The target is a carrier domain-containing protein from a Verrucomicrobiota bacterium.

Target sequence: MNDPENIVAAIYRAVDWINGELPRDRQLIKTTETRLLGSQSVLDSMHLVSLIVTIEREVEDAFGVALTLADERALSMKESPFRSIQSLADYIGILIIDARNG

Starting nanobody (both chains are numbered sequentially, with no antibody scheme): QVQLQESGGGLVQPGGSLRLSCAASGRIDSNQRMSWFRQAPGKEREFVAVAKWSTGSAFYADSVQGRFTVSRDDAKNTVYLQMNSLKPEDTAVYYCAIVENGPRGNMPWYWGQGTQVTVSS

The two are predicted to dock like this:
Amino acid sequence: MNDPENIVAAIYRAVDWINGELPRDRQLIKTTETRLLGSQSVLDSMHLVSLIVTIEREVEDAFGVALTLADERALSMKESPFRSIQSLADYIGILIIDARNG
Amino acid sequence: QVQLQESGGGLVQPGGSLRLSCAASGRIDSNQRMSWFRQAPGKEREFVAVAKWSTGSAFYADSVQGRFTVSRDDAKNTVYLQMNSLKPEDTAVYYCAIVENGPRGNMPWYWGQGTQVTVSS
């Protein structure tokens, strides 16, 4: 798998974990269009934070880099990288490149 | 286990400021997340802010972005929430919380007891 597929796979492992904590009608669907923030998201605030922390761990384990997803860089973007799984995967790809080149 | 105690709540006029404190009784690991949540009567507990202890970087709810700031004092083992430009809709019990990044699907939350913030004329 290339980096984009490996990133999505890491996110999906975190989704599998959080779904084990959620009732069935609140579980996330594993697609790249799945919303993580906003009125179309099924996540409450506590599970959102737990998911973010779990994604950080899965990505660090898979790619061997230390990342922080919820930080000032993410907040300064016009569109939140947490809108969907796809936007988060794109953002993580940028962070991995930065960590490897830095 | 880590014990958390919030303080600094009170009654304040719209447009005013308050600083909440959260004192921790144990060591906060560099990878733990310090969080603030709030709960208004009859509403679900709502995310306010989360910060990584090691970097101080913080993520804020849209409703408080630009008005609230998280900071910390390592020497006092204390986290702060500076709340500026307060609005009546900020009225709630505010909770400090730590989420522990535990092994393999174990992510326990440790909560303080809460401190009341009331924004009213």

Nothing here is measured in a lab: the structures are computed, and every outcome is a prediction model's judgement of the interface.

## Design 1: F59→P

In the binder's CDR2, F59 rests against the target's A70, L75 and F82. Replacing it with proline is predicted to be deleterious, so the starting design remains the incumbent. The model cannot place the mutant with confidence. Proline probably covers too little of this hydrophobic patch, and it may also distort the backbone.

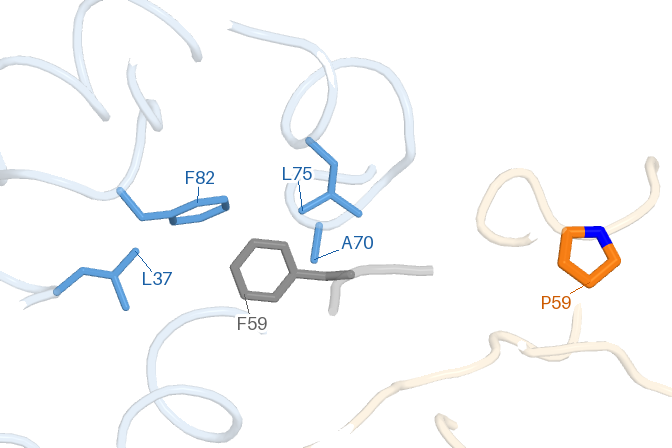
F59→P laid onto the earlier design's pose near target L37, A70, L75 and F82, with the old side chain gray, the new one orange and target residues blue. These views use one predicted model apiece and draw its polar contacts as dashes; the text follows the consensus of the predictions, so the two can differ.

## Design 2: V99→M

The binder's V99, in CDR3, only grazes the target's V49 and V53. With methionine here the design is more likely to bind, by the model, and becomes the incumbent. M99 lies against target S50 and V53. Elsewhere, binder F37 loses contact with target S45, and binder E44 comes close to the like-charged target D44. The closer fit at 99 may contribute, though it does not establish that a long side chain is needed.

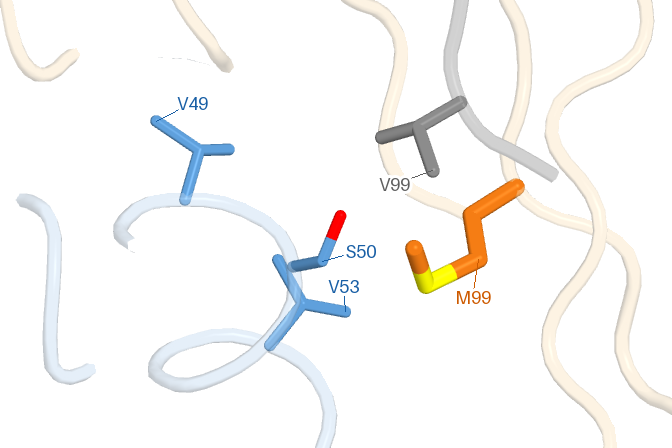
V99→M beside target V49, S50 and V53.

## Design 3: F59→E

This mutation puts an acid in place of the binder's F59, the ring that covers target A70, L75 and F82. It is predicted to destabilize the complex severely and is dropped. No reliable binding arrangement emerges. As with proline, the likely cost is the lost aromatic surface, here compounded by a charge facing nonpolar side chains.

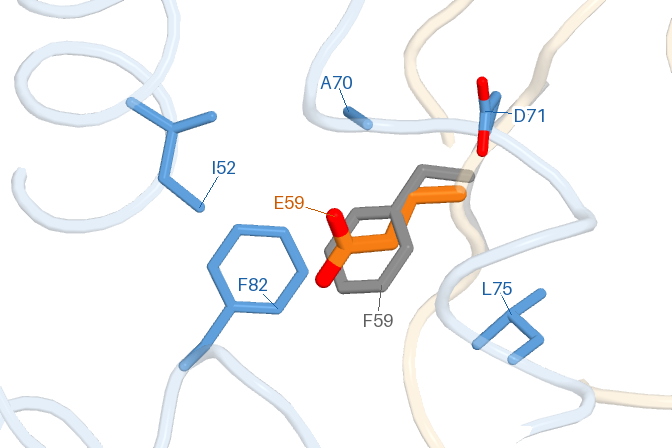
F59→E laid onto the earlier design's pose, with target I52, A70, D71, L75 and F82.

## Design 4: N106→I

N106 in the binder's CDR3 makes marginal contact with target W17. Isoleucine is predicted to be neutral, and the incumbent stays. I106 forms backbone hydrogen bonds to target S50 and T54 and leans on V53 and R57. Binder M99 gains target V49, but binder W109 loses it, and binder M107 leaves target W17. The loop seems to trade one set of contacts for another.

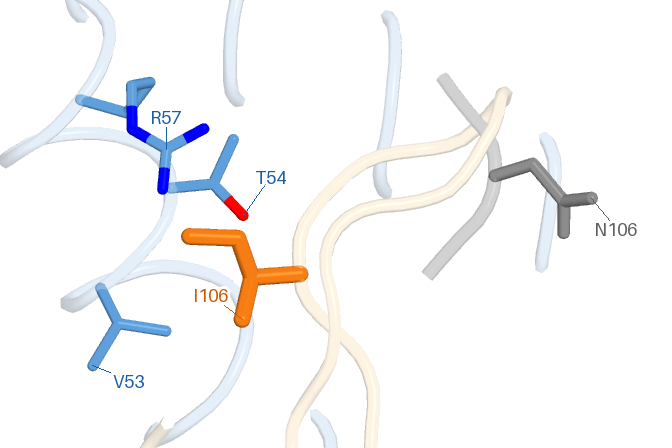
N106→I with target V53, T54 and R57, the old binder laid onto the new pose.

## Design 5: V50→A

The binder's V50, in CDR2, sits against the target's V49. Trimming it to alanine leaves the design about as likely to bind, by the model, and the mutation is not kept. A50 has no consistent contact with the target. Binder F59 now reaches target V49 and binder M99 reaches target W17, which may make up for the loss.

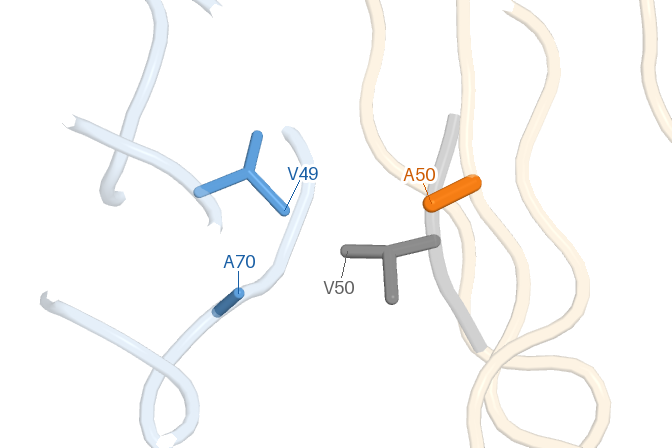
V50→A near target V49 and A70.

## Design 6: A58→K

A58, in the binder's CDR2, brushes the target's A70, D71, E72 and L75. Lysine is predicted to stabilize the complex, and this design takes over as the incumbent, carrying M99 and K58. The lysine itself only skims target A70, D71 and E72. Binder R45 gains contact with target M46, binder W109 moves from target V49 to V53, and binder M99 leaves target S50. A positive charge may suit the acidic D71 and E72, but no salt bridge appears, so the explanation is tentative.

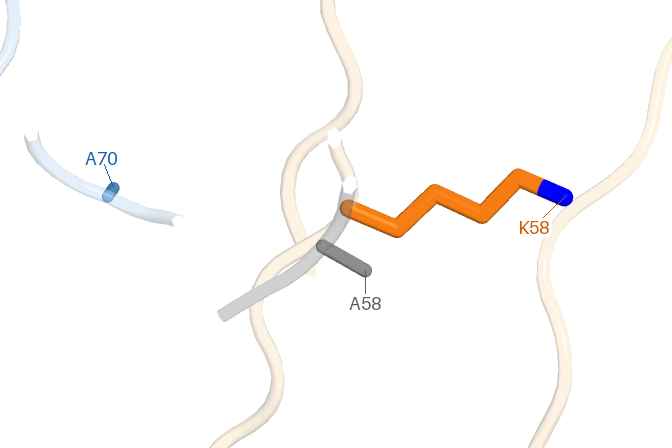
A58→K beside target A70.

## Design 7: M107→V

In the incumbent, M107 of CDR3 has just a faint contact with target E21. Valine makes the binder less likely to bind, by the model, so methionine stays. V107 only grazes target W17 and R57. Binder K58 gains a backbone-to-backbone hydrogen bond with target E72, but binder R33 loses its packing on target E56 and its salt bridge to E60, and binder R45 leaves target M46. The short, branched side chain may alter how the loop seats the rest of the binder.

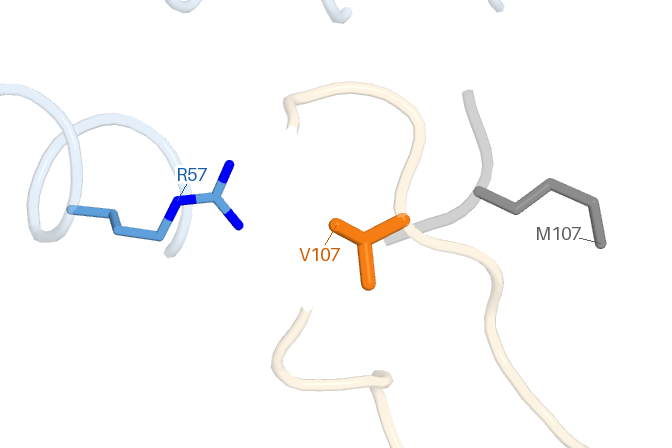
M107→V near target R57.

## Design 8: T55→I

The binder's T55, in CDR2, lies at the fringe of the interface, lightly touching target T68. The predicted effect of isoleucine is neutral, and the incumbent is unchanged. I55 touches T68 just as lightly, so the added hydrophobic surface probably has little to bury itself against.

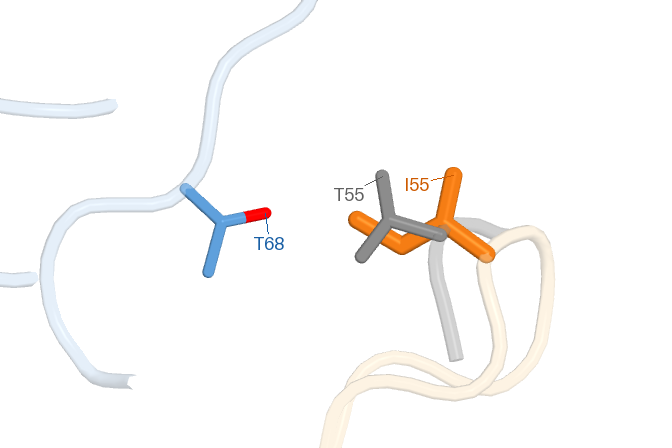
T55→I beside target T68.

## Design 9: S57→F

Here phenylalanine replaces the binder's S57, a small CDR2 residue nestled against target T68. The mutation is predicted to be strongly deleterious and is discarded. The model finds no convincing placement for the binder. A plausible reason is that the ring is too bulky for the space beside this target loop.

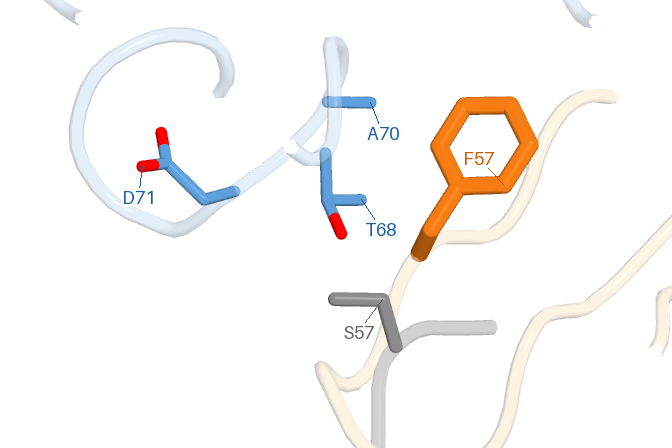
S57→F with target T68, A70 and D71.

## Design 10: P108→D

P108, in the binder's CDR3, rests on target W17. Aspartate is predicted to destabilize the complex and is not carried forward. D108 makes no lasting contact with the target. Although binder M107 gains target V53, binder R33 and K52 both lose their salt bridges to target E60, and R33 no longer lies against target E56. These distant changes suggest that proline's rigid ring helps hold CDR3 in a shape that positions the whole binder.

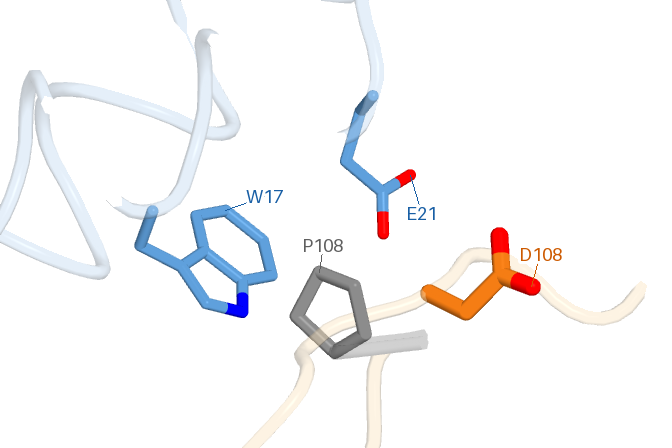
P108→D near target W17 and E21.

## Design 11: M99→A

The binder's M99 now lies against target V53 and R57. Cutting it back to alanine has no clear effect on predicted binding, and the incumbent keeps methionine. A99 scarcely reaches target V53. Binder S57 gains a hydrogen bond to the backbone of target A70, while binder R33 loses its salt bridge to target E60. Methionine's packing thus seems dispensable in this background, and size alone does not explain its earlier advantage over valine.

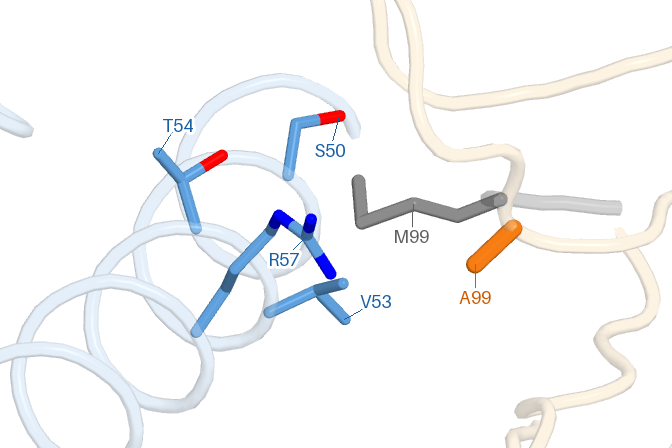
M99→A with target S50, V53, T54 and R57.

## Design 12: K52→R

K52, in the binder's CDR2, forms a salt bridge with target E60. With arginine, the design is far more likely to bind, by the model. It becomes the incumbent, carrying R52, K58 and M99. R52 makes the same salt bridge, so the contacts alone do not account for the gain. Arginine's flat guanidinium group can meet a carboxylate with paired hydrogen bonds, which may give a better fit than lysine's amine.

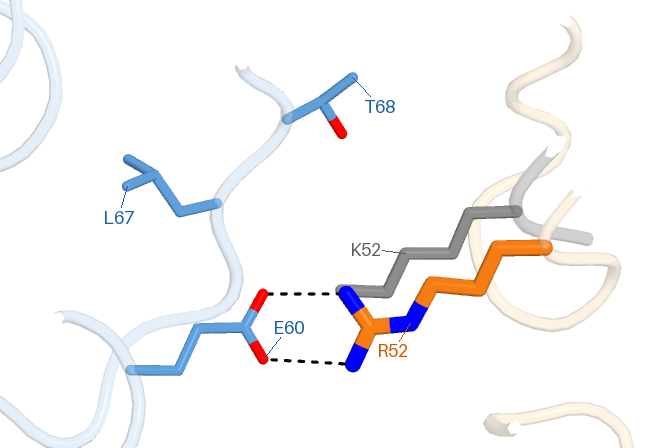
K52→R with target E60, L67 and T68.

## Design 13: W109→F

The binder's W109, in CDR3, hydrogen bonds to target S50 and presses against V53. A large destabilization is predicted for phenylalanine, and tryptophan is retained. F109 touches target S50 but loses both the hydrogen bond and V53, and binder P108 also comes away from target S50. The site appears to need the indole, which offers an NH donor as well as a broader ring.

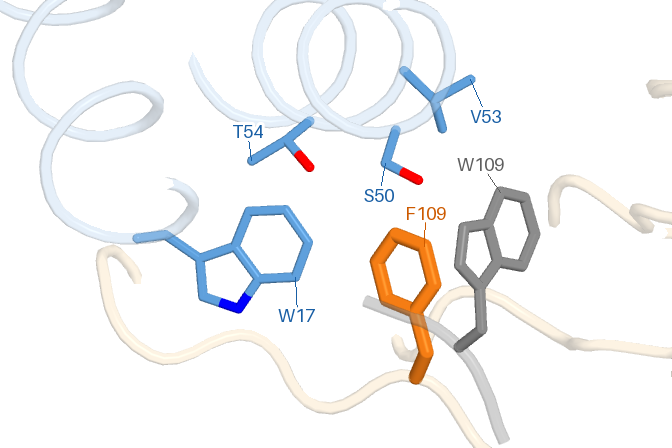
W109→F with target W17, S50, V53 and T54.

## Design 14: N101→M

N101, in the binder's CDR3, has only slight contact with target R57 in the incumbent. Methionine leaves the design much less likely to bind, by the model, and is rejected. M101 settles against R57, and the binder shifts on the target. New contacts join binder F59 to target F82, binder M99 to target S50, and the backbone of binder G102 to target R57. Meanwhile binder R33 loses its salt bridge to target E60, binder R45 leaves target M46, and binder M99 leaves target R57. Asparagine's small polar amide may suit the loop, or the charged neighbor, better than a hydrophobic chain.

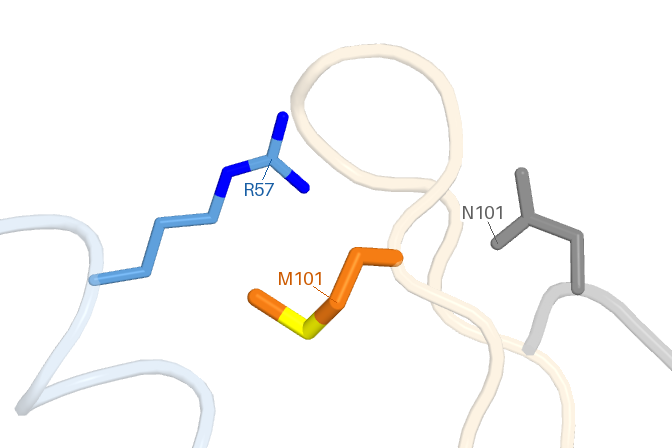
N101→M beside target R57, the old binder laid onto the new pose.

## Design 15: R33→K

From the binder's CDR1, R33 lies across target V53 and forms salt bridges with E56 and E60. Lysine keeps the charge, yet is predicted to be highly deleterious, so the incumbent stands. The model no longer settles on a trustworthy arrangement of the complex. Arginine's reach and branched head probably let it engage both acids in a way lysine cannot.

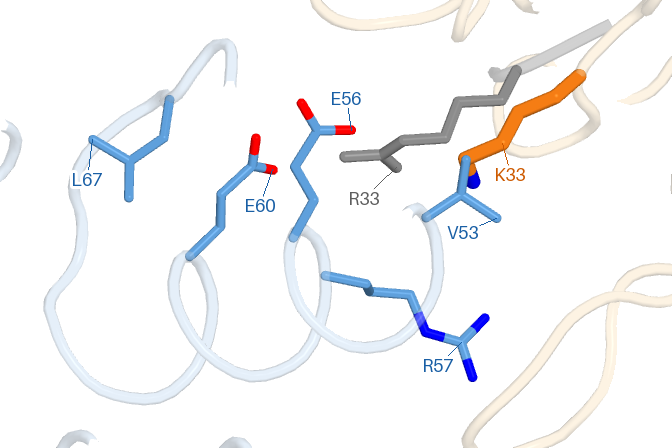
R33→K with target V53, E56, R57, E60 and L67.

## Design 16: N101→L

Leucine takes the place of the binder's N101, which sits just within reach of target R57. The mutation is predicted to destabilize the complex greatly and is set aside. L101 packs against R57, while binder P108 loses target S50. Leucine is close to asparagine in size, so together with methionine it points to lost polarity as the likelier problem.

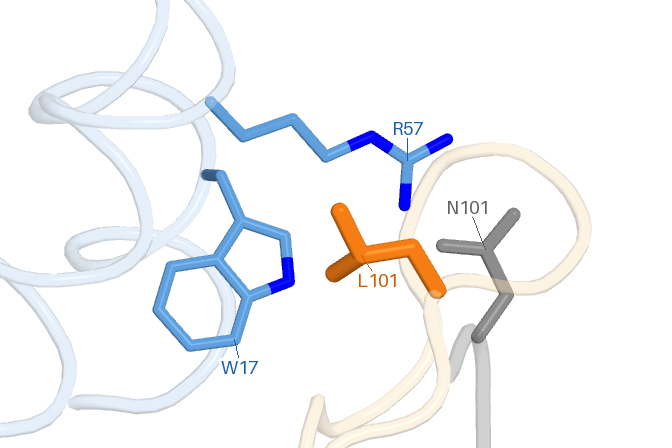
N101→L near target W17 and R57.

## Design 17: R52→P

The binder's R52 pairs with target E60 in a salt bridge. By the model, a proline here makes binding far less likely, and arginine stays. The mutant cannot be positioned reliably on the target. Proline removes the positive charge that both lysine and arginine supply and may also bend CDR2, and this design cannot separate the two effects.

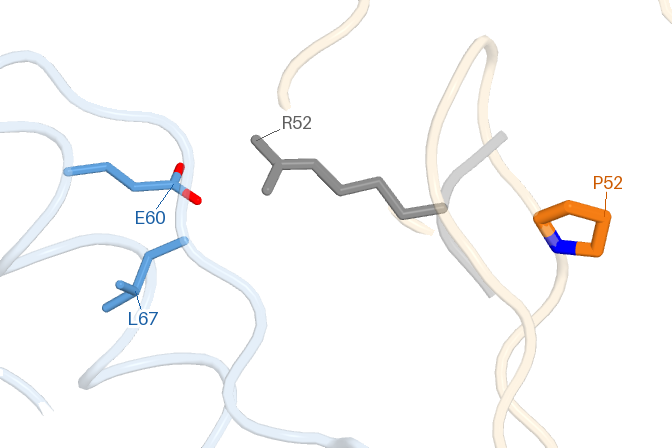
R52→P laid onto the earlier design's pose, with target E60 and L67.

## Design 18: P108→R

In the current incumbent, P108 of CDR3 sits against target S50. Arginine is predicted to be deleterious and is not adopted. R108 merely brushes target W17 and E21. The loop's contacts rearrange: binder N106 meets target W17, binder M107 meets target T54 and R57, and binder M99 loses target R57. Since both charges fare poorly here, the loss of proline probably matters more than the sign of the charge.

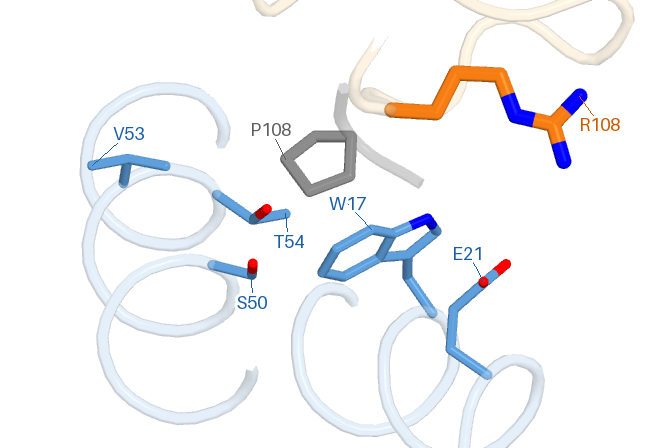
P108→R with target W17, E21, S50, V53 and T54.

## Design 19: P108→I

Isoleucine offers an uncharged, hydrophobic replacement for the binder's P108 and its contact with target S50. The design is less likely to bind, by the model, and the incumbent holds. I108 keeps no stable contact with the target. Binder G105 gains a backbone hydrogen bond to target R57, but binder R33 loses its salt bridge to target E60, binder R45 leaves target M46, and binder M99 leaves target R57. Hydrophobicity does not seem to substitute for proline's constraint on the backbone.

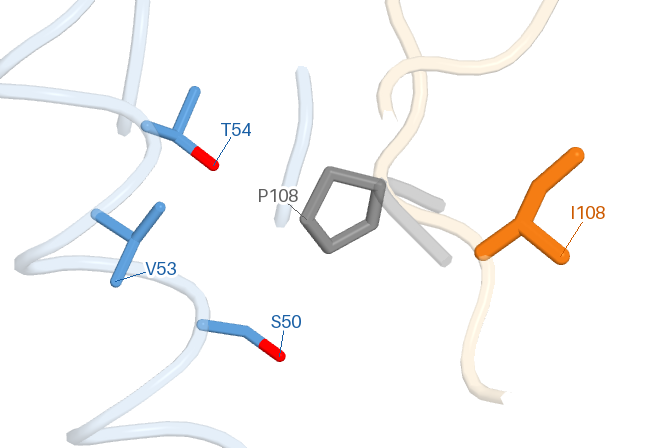
P108→I with target S50, V53 and T54.

## The final design

The best design is design 12, which combines V99→M, A58→K and K52→R. By the model it is far more likely to bind than the starting nanobody, although confidence in its interface is only moderate.

Final sequence: QVQLQESGGGLVQPGGSLRLSCAASGRIDSNQRMSWFRQAPGKEREFVAVARWSTGSKFYADSVQGRFTVSRDDAKNTVYLQMNSLKPEDTAVYYCAIMENGPRGNMPWYWGQGTQVTVSS

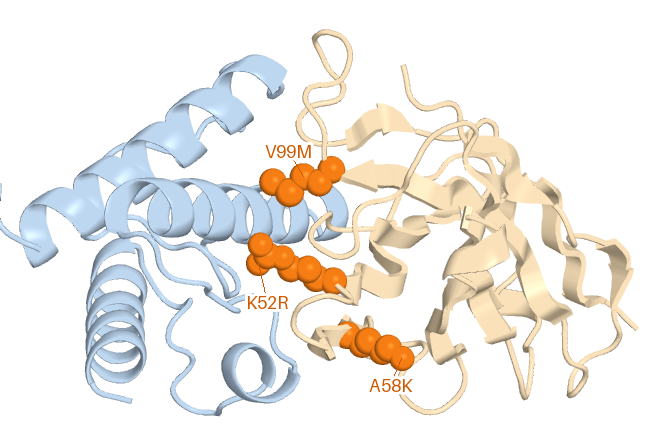
The whole final complex, with the target pale blue, the binder pale orange and the side chains that differ from the start as orange spheres.

## What this target wants

The predictions favor arginine at binder positions 33 and 52, facing the target's acids: R33 pairs with E56 and E60, and R52 with E60. Charge alone seems insufficient, since lysine does much worse at either position.

They also favor aromatic cover. Binder W109 both hydrogen bonds to target S50 and packs against V53, and binder F59 spans the target's A70, D71, E72 and L75. On the framework side, binder F37, R45 and W111 surround target M46, and binder F47 meets target S45 and V49, though none of these is tested by mutation.

In CDR3, the model prefers proline at 108, polar asparagine at 101 and methionine over valine at 107. At 99, methionine beats valine, but alanine does about as well in a later background. In CDR2, it prefers small serine at 57 and lysine over alanine at 58. Binder positions 50, 55 and 106 each tolerate the one mutation tried.

The predictions argue against proline at binder 52 or 59, an acid at 59, a bulky ring at 57, a smaller ring at 109 and hydrophobic chains at 101. Added contacts are a poor guide by themselves, as the mutations at 101 and 106 gain packing with no predicted benefit.